# Shaping a minibinder against a MarR family regulator

The target is a MarR family transcriptional regulator from Bacillales, or possibly one domain of it. The site is mostly helical, a hydrophobic surface mixed with charged and polar side chains.

Target sequence: MTFYRGGSKLNEQRTPHGEGSTESHGQYISAIYRHMQVLISTELAPYRIGSGQYIFLMAIAFQEAVTQKALSEKLLIDKTTTAKAIAKLEAEGYVRREADPADNRYQLLFLTESGREVVPKVQKALDRVKNKTRKGIADEQYDLMMQLLKTVLSNLTEHDAT

Starting minibinder, 64 residues: MLENIKALYEAAGGDRAETLKKLYDKLKEYVEKNPGLSDREIQELFRENDPELMEKAFSIDNFV

Backbone model:
């Protein structure tokens, strides 16, 4: 049923919880994603970086001189979403492009000076979100959760190979 | 490259800071031992020799 605790919908119903529950991981993954997006958007609003752009900024900060295609593949995000996020980061003045000197058909992505300055601030904001999601979870349980999530993701990204 | 990684580990906390610091220290060694290589060449060389640290640091740093 419901956890114990005063005054909320969470404590009112006597629905099975955990064992004989009809709850699905999809319900929780979806709700977690939506709440995280709201929280990330709030934390990053001062920098005019949306919840759909921050991971591209951080990935470029980690490794500059990458193409949009490489980012799309590394982050498992489709090419259209990747292109829109990069365009927004460019418009905010955080990311710039240069032609690849080895193959001028490709554009390489770099941080601007403003991008370098904002990255540590974004990182601290993301840490606040991460700490909130981790509250009350022991280190070894958190590590197990991460391992399980990686397995689930691997299952979803292995198309017809198994 | 080193400046970005340094900024990241200085902003980070806990295990992420430790992993990024380890990455920073090792990349610095590669830069010092290979003064003629570009940042891209250093990253390629490092990825060939220690792909697990590079991937761990990337995963830990880029996601909430």
């Amino acid at each position: 049923m419901t956890f114990y605790r005063g005054g909320s919908k969470l404590n009112e119903q006597r629905t099975p919880h955990g064992e004989g529950s009809t709850e699905s991981h999809g319900q929780y993954i979806s709700a977690i994603y939506r709440h995280m997006q709201v929280l990330i958007s709030t934390e990053l609003a001062p920098y005019r970086i949306g919840s759909g752009q921050y991971i591209f900024l951080m990935a470029i900060a980690f490794q500059e001189a990458v193409t949009q295609k490489a980012l799309s593949e590394k982050l498992l995000i489709d090419k259209t979403t990747t292109a829109k996020a990069i365009a927004k980061l460019e418009a905010e003045g955080y990311v710039r492009r240069e032609a690849d000197p080895a193959d001028n058909r490709y554009q390489l992505l770099f941080l601007t000076e403003s991008g370098r300055e904002v990255v540590p601030k974004v990182q601290k904001a993301l840490d606040r979100v991460k700490n909130k999601t981790r509250k009350g979870i022991a280190d070894e349980q958190y590590d197990l959760m991460m391992q399980l999530l990686k397995t689930v993701l691997s299952n979803l990204t292995e198309h017809d190979a198994t | 490259m080193l400046e970005n990684i340094k900024a990241l580990y200085e902003a980070a906390g806990g295990d992420r800071a430790e992993t990024l610091k380890k990455l920073y220290d090792k990349l610095k060694e590669y830069v010092e031992k290979n003064p003629g290589l570009s940042d891209r060449e250093i990253q390629e060389l490092f990825r060939e020799n220690d792909p697990e640290l590079m991937e761990k640091a990337f995963s830990i740093d880029n996601f909430v």

All structures and binding effects described here are computed predictions, not measurements.

In the starting model, binder I5, L8, L23, M54, A57 and F58 gather around target F62. Binder N4 and R16 make polar contacts, while the binder's tail, F63 and V64, rests on largely hydrophobic residues. Each mutant is built from and compared with the current lead, the best design so far.

## R40V

Q: What does valine do in place of binder R40, in helix 3?

A: The mutant ranks about the same and is not kept. The arginine only grazes target A65, D100 and L108, and valine only grazes target E64 and A65, so there seems to be little to lose in this pose.

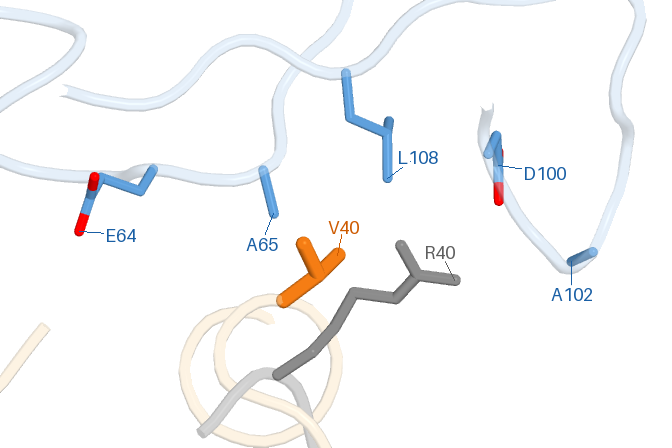
R40V near target E64, A65, D100 and L108, with the old side chain gray, the new one orange and target residues blue. The close-ups each come from a single predicted structure, whose polar contacts are dashed; some don't hold up in repeat predictions, and the text doesn't count them.

## R40K

Q: How does lysine, which preserves the charge, fare at binder position 40?

A: The predicted effect is neutral, and arginine stays. Lysine trades the arginine's faint contacts for no steady contact at all. Binder N62 and V64 also lose some contacts, without evident cost.

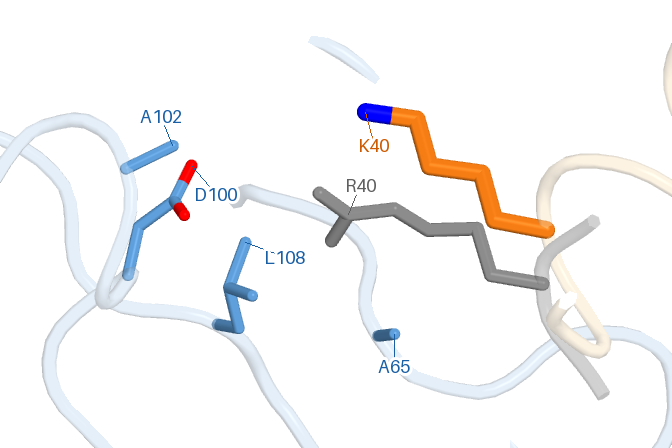
R40K with target A65, D100 and L108.

## E55D and F58Y

Q: What if binder helix 4 takes a shorter acid at position 55 and a ring hydroxyl at 58?

A: The ranking hardly moves, so neither substitution is carried forward. Binder E55 merely brushes target K74, and aspartate has no steady partner. Tyrosine keeps the phenylalanine's packing against target A59, F62 and K74, though not L75. Contacts gained around binder helix 1 may offset those lost near the tail.

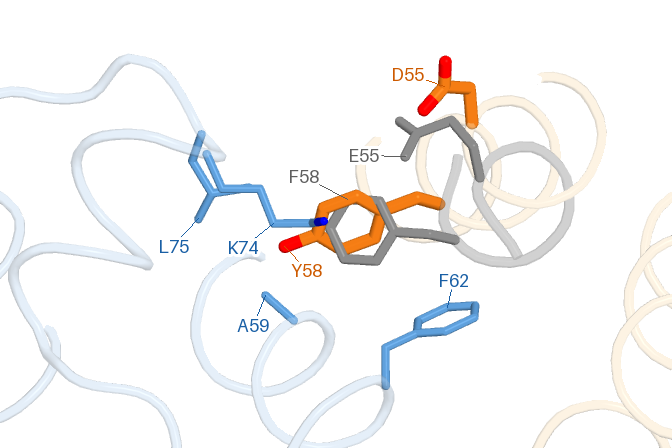
F58Y and E55D beside target A59, F62, K74 and L75.

## A11L

Q: What happens when binder A11, in helix 1, grows into leucine?

A: This mutant is predicted to bind worse and is set aside. Alanine sits against target P120, Q123 and K124, whereas the mutant cannot be placed reliably. A plausible reading is that the helices approach too closely here for a leucine.

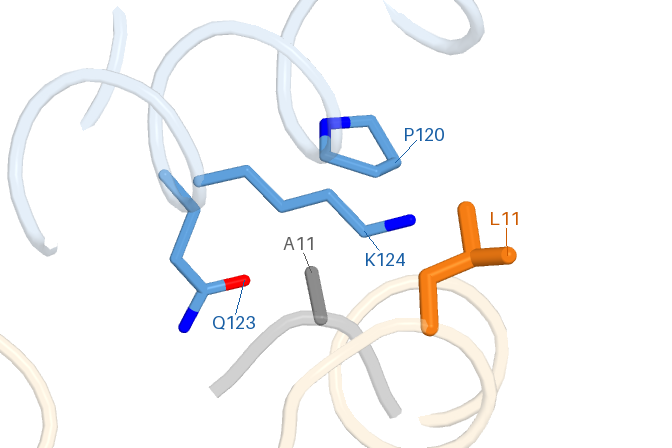
A11L facing target P120, Q123 and K124.

## N4I and Q43A

Q: How does the binder respond to isoleucine at position 4 in helix 1 plus alanine at 43 in helix 3?

A: The predicted effect is negative, and both are dropped. Binder N4 hydrogen-bonds to target E64, R116 and the backbone of A61, while binder Q43 just skims target F62 and Q63. No dependable pose emerges for the mutant. Isoleucine's side chain cannot form hydrogen bonds, which makes it a suspect, but the pair does not separate the causes.

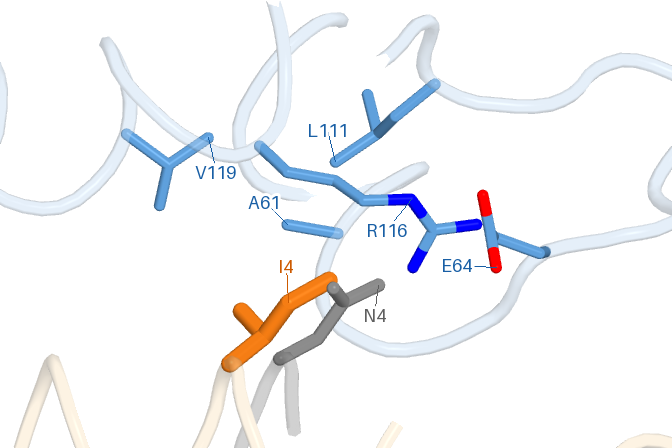
N4I with target A61, E64 and R116.

## Q43M

Q: What does methionine do in place of binder Q43, in helix 3?

A: The mutant ranks higher and becomes the current lead. Where glutamine hardly reaches target F62 and Q63, methionine packs against both. Its flexible, nonpolar side chain probably suits the aromatic ring better than an amide does. Meanwhile, the hydrogen bond from binder N62 moves from the backbone of target A59 to that of I55.

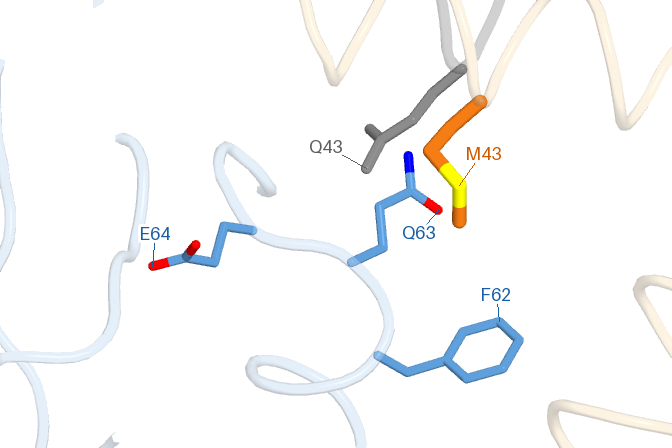
Q43M next to target F62, Q63 and E64.

## N4Y

Q: How does tyrosine fare in place of binder N4, in helix 1?

A: It ranks far lower, so asparagine stays. In the current lead, N4 hydrogen-bonds to target E64 and R116, but the mutant's placement is uncertain. Together with the isoleucine mutant, this suggests that the position needs a compact polar group, which a hydroxyl on a bulky ring cannot replace.

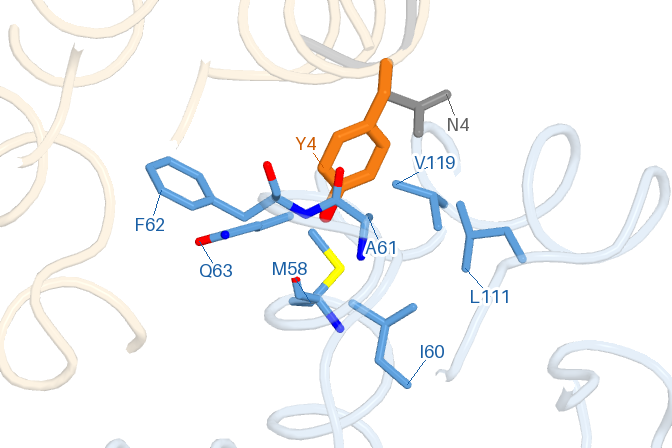
N4Y laid onto the earlier design's pose, among target A61, F62, L111 and V119.

## A12Y and F63M

Q: What follows from tyrosine at binder position 12, in the loop after helix 1, and methionine at 63, in the tail?

A: The predicted effect is strongly negative, and the current lead stands. Binder A12 lightly touches target Q123 and D127, and binder F63 lies against target I55. The mutant has no trustworthy pose, so crowding at the loop and loss of the tail's ring both remain possible causes.

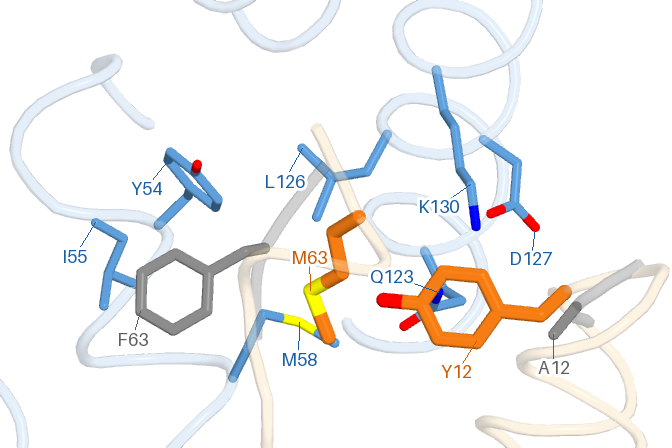
F63M and A12Y laid onto the earlier design's pose, with target I55, M58, Q123 and D127.

## F58M

Q: What if binder F58, in helix 4, trades its ring for methionine?

A: Predicted binding is about unchanged, and phenylalanine is retained. Methionine still meets target F62 and K74 but gives up A59 and L75, while the polar contacts of binder N4 and R16 rearrange. As with tyrosine, keeping part of the packing appears to be enough.

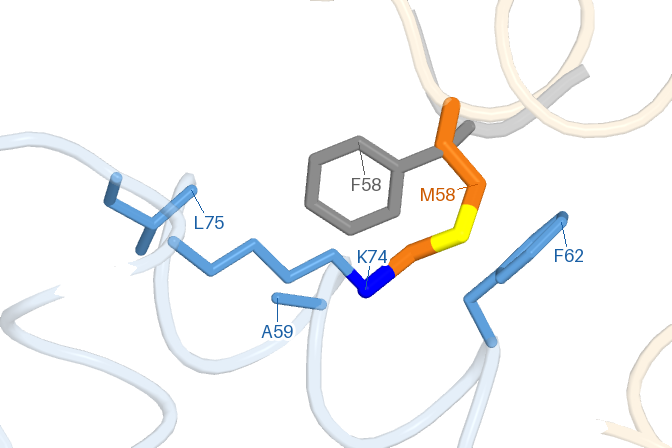
F58M alongside target A59, F62, K74 and L75.

## L8F

Q: How does phenylalanine compare with binder L8, in helix 1?

A: The mutant is predicted to bind far worse and is discarded. In the current lead, leucine only brushes target M58, V119 and Q123, and the mutant finds no reliable pose. Light contact need not mean spare room: a rigid ring may simply not fit.

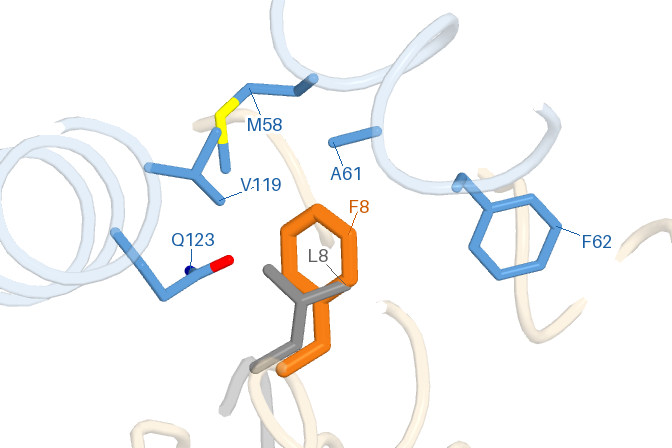
L8F among target M58, A61, F62, V119 and Q123.

## M54Y and N62S

Q: What comes of tyrosine at binder position 54 and serine at 62, both in helix 4?

A: The mutant ranks far higher, and both substitutions join Q43M in the current lead. Tyrosine preserves the methionine's packing on target F62 and adds hydrogen bonds to target Q63 and K74. Serine makes only glancing contacts, giving up the asparagine's packing on target M58 and A59 and its bond to the I55 backbone.

Nearby, binder D61 now meets target M58, binder F63 meets target L75, and binder V64 meets target Y54. Tyrosine's polar-tipped ring may suit the edge of the hydrophobic patch, and serine may let the tail settle, but neither can be credited alone.

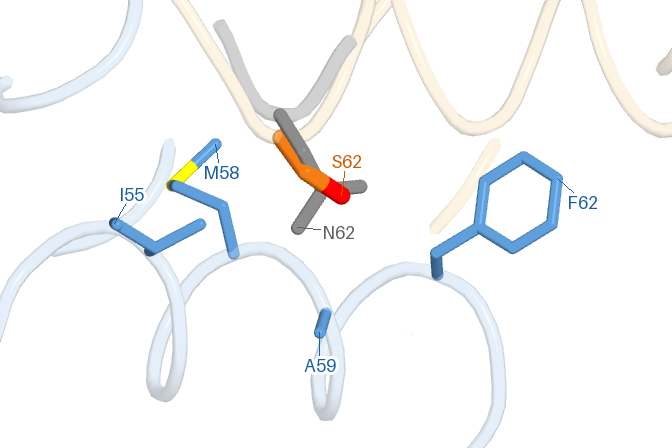
N62S with target I55, M58, A59 and F62.

## L23V

Q: What happens when binder L23, in helix 2, shortens to valine?

A: The predicted effect is positive, making this mutant the current lead. Both side chains rest against target F62, so the direct contact does not explain the gain. Binder L20 now reaches target F62 and binder R40 reaches target L108, which suggests a small shift in how the helices sit.

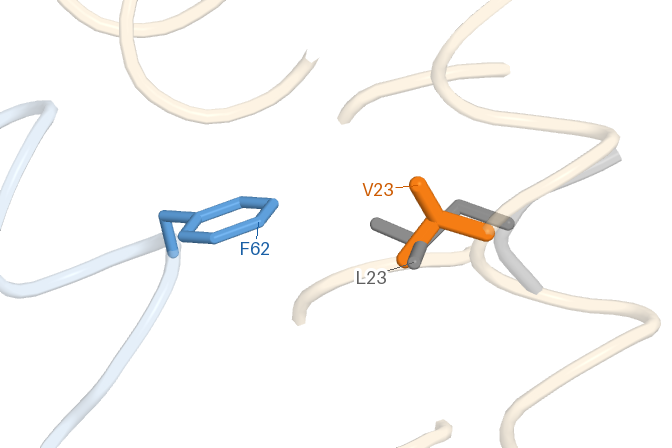
L23V beside target F62.

## S62F

Q: How does phenylalanine fare in place of binder S62, at the end of helix 4?

A: It ranks lower, and serine stays. Serine scarcely touches the target, whereas the new ring packs against target M58, A59 and F62. However, binder D61 loses its packing on target M58 and F62, and the backbone of binder L8 loses its hydrogen bond to target Q123. The ring seems to gain its contacts by displacing others.

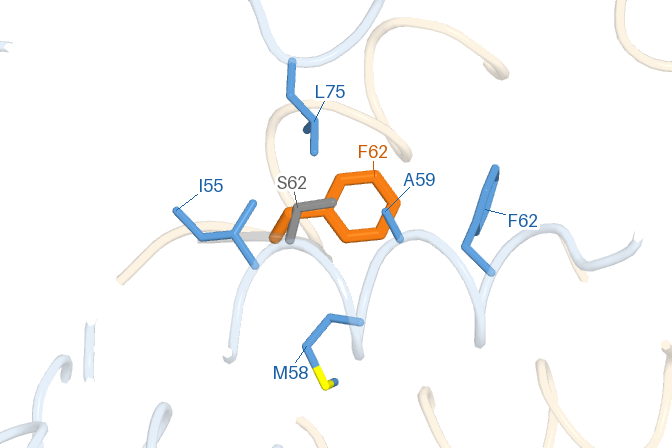
Binder S62F among target I55, M58, A59, F62 and L75.

## Y54E

Q: What does glutamate do in place of binder Y54, in helix 4?

A: Predicted binding is far worse, so tyrosine is kept. Glutamate forms a salt bridge with target K74 but loses the packing on target F62 and the hydrogen bond to Q63. Binder R16 also loses its salt bridge to target D127. A charge pair apparently cannot replace the nonpolar cover that both methionine and tyrosine supply.

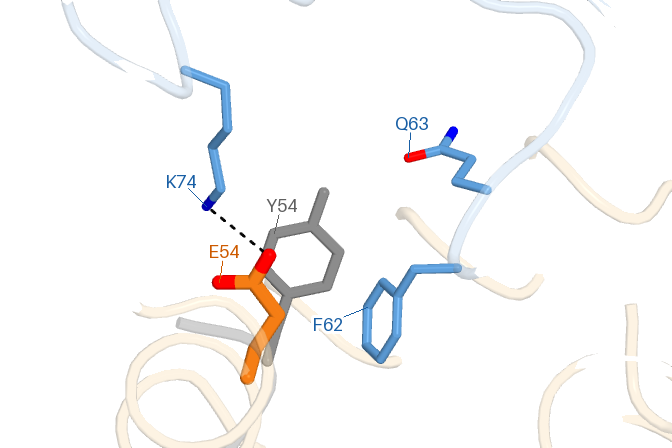
Y54E facing target F62, Q63 and K74.

## D61I and F63W

Q: What if binder D61, in helix 4, becomes isoleucine while F63, in the tail, becomes tryptophan?

A: The mutant ranks roughly level with the current lead and is not adopted. Isoleucine lies against target M58 and F62 just as aspartate does, and tryptophan covers target I55 and L75 just as phenylalanine does. With the same partners, and mixed gains and losses elsewhere, the added nonpolar bulk seems to buy nothing.

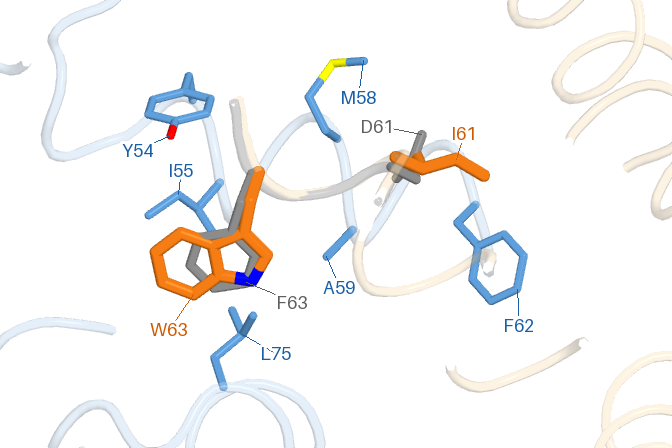
D61I and F63W with target I55, M58, F62 and L75.

## V23W and M43T

Q: How does the binder respond to tryptophan at position 23 in helix 2 and threonine at 43 in helix 3?

A: It ranks far lower, and neither substitution is kept. Binder V23 and M43 both pack against target F62. Tryptophan only grazes that ring, and threonine holds only target Q63. Although binder L8 gains contact with target F62, weaker packing from these positions is a likely cause, with each one's share unknown.

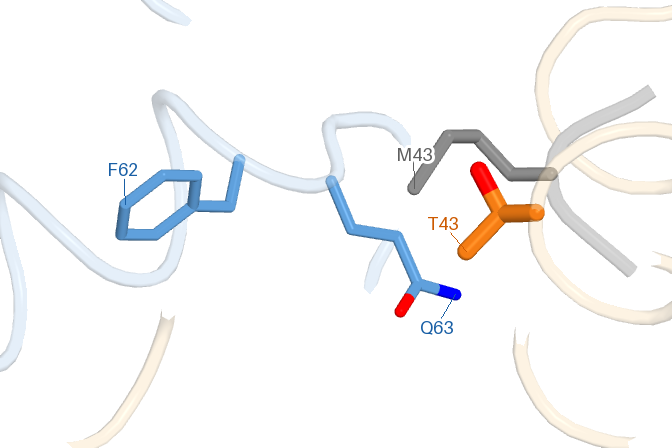
M43T next to target F62 and Q63.

## L8Q

Q: What follows when binder L8, in helix 1, becomes glutamine?

A: The predicted effect is strongly negative, and leucine remains. In the current lead it packs against target A61 and V119, and its backbone hydrogen-bonds to target Q123. Glutamine merely skims Q123, and binder N4, I5 and A11 lose contacts too. Taken with L8F, this suggests that seating helix 1 depends on both the shape and the nonpolar character of leucine.

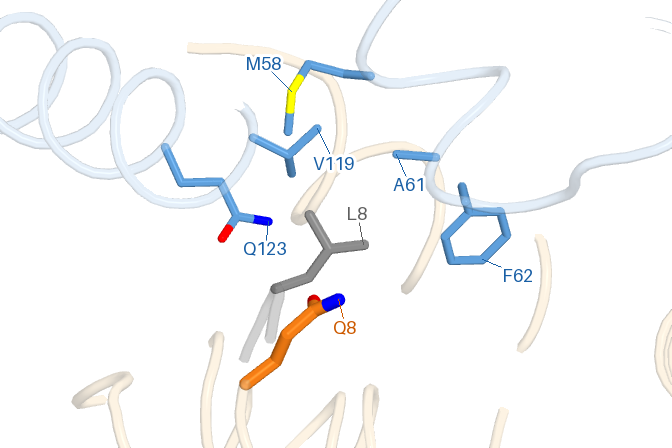
L8Q among target A61, F62, V119 and Q123.

## R40M

Q: How does methionine compare with binder R40, in helix 3?

A: The mutant is predicted to bind worse, so arginine stays. By now R40 packs against target A65 and L108 and forms a salt bridge with target D100, while methionine keeps only A65. Valine and lysine are probably neutral in the starting design because those contacts are still faint there. A position's value can change as the rest of the binder changes.

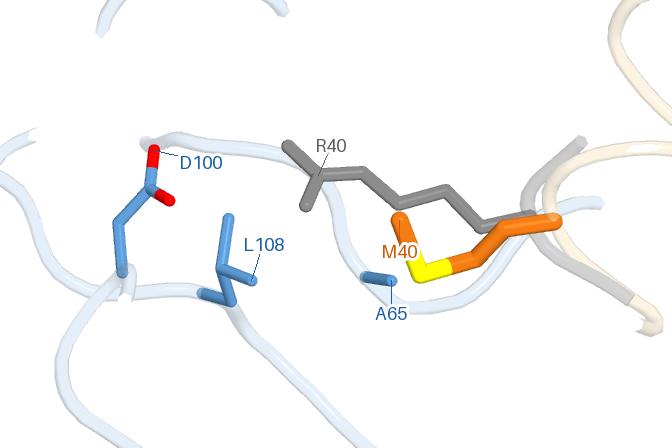
R40M with target A65, D100 and L108.

## The resulting design

The best design overall carries L23V, Q43M, M54Y and N62S. It ranks far higher than the start and its interface is predicted with confidence, though real binding remains unknown.

Final sequence: MLENIKALYEAAGGDRAETLKKVYDKLKEYVEKNPGLSDREIMELFRENDPELYEKAFSIDSFV

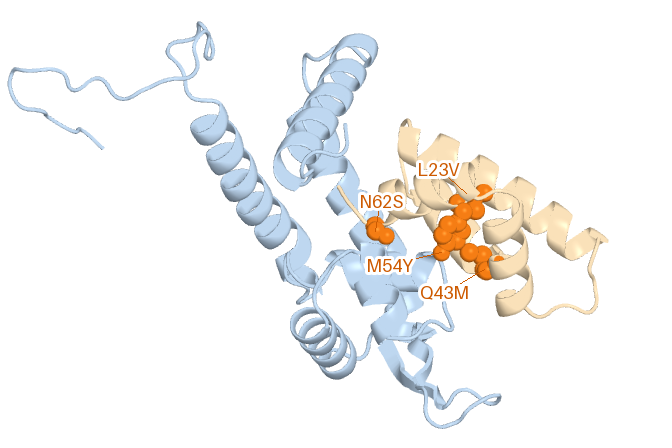
The whole final complex, with the target pale blue, the binder pale orange and side chains that differ from the start as orange spheres.

## What this target wants from a binder

The predictions favor a mostly nonpolar enclosure for target F62, built from binder I5, L20, V23, M43, Y54, A57 and F58. Methionine suits position 43 and compact valine suits 23. At 54 they favor tyrosine, which covers the ring and hydrogen-bonds to target Q63 and K74, paired with a small serine at binder position 62. Binder position 58 tolerates methionine or tyrosine, and the hydrophobic tail covers target I55 and L75 and the patch around M36, I40 and L126.

On binder helix 1, the models favor a compact polar N4, an aliphatic L8 and a small A11. Around the edge, binder R40 pairs with target D100, binder R16 with target D127, and binder D15 with target R134, though only R40 is probed directly.

The predictions argue against extra bulk at binder positions 4, 8, 11 and 62, glutamine at 8, glutamate at 54, and removing R40 once its salt bridge forms.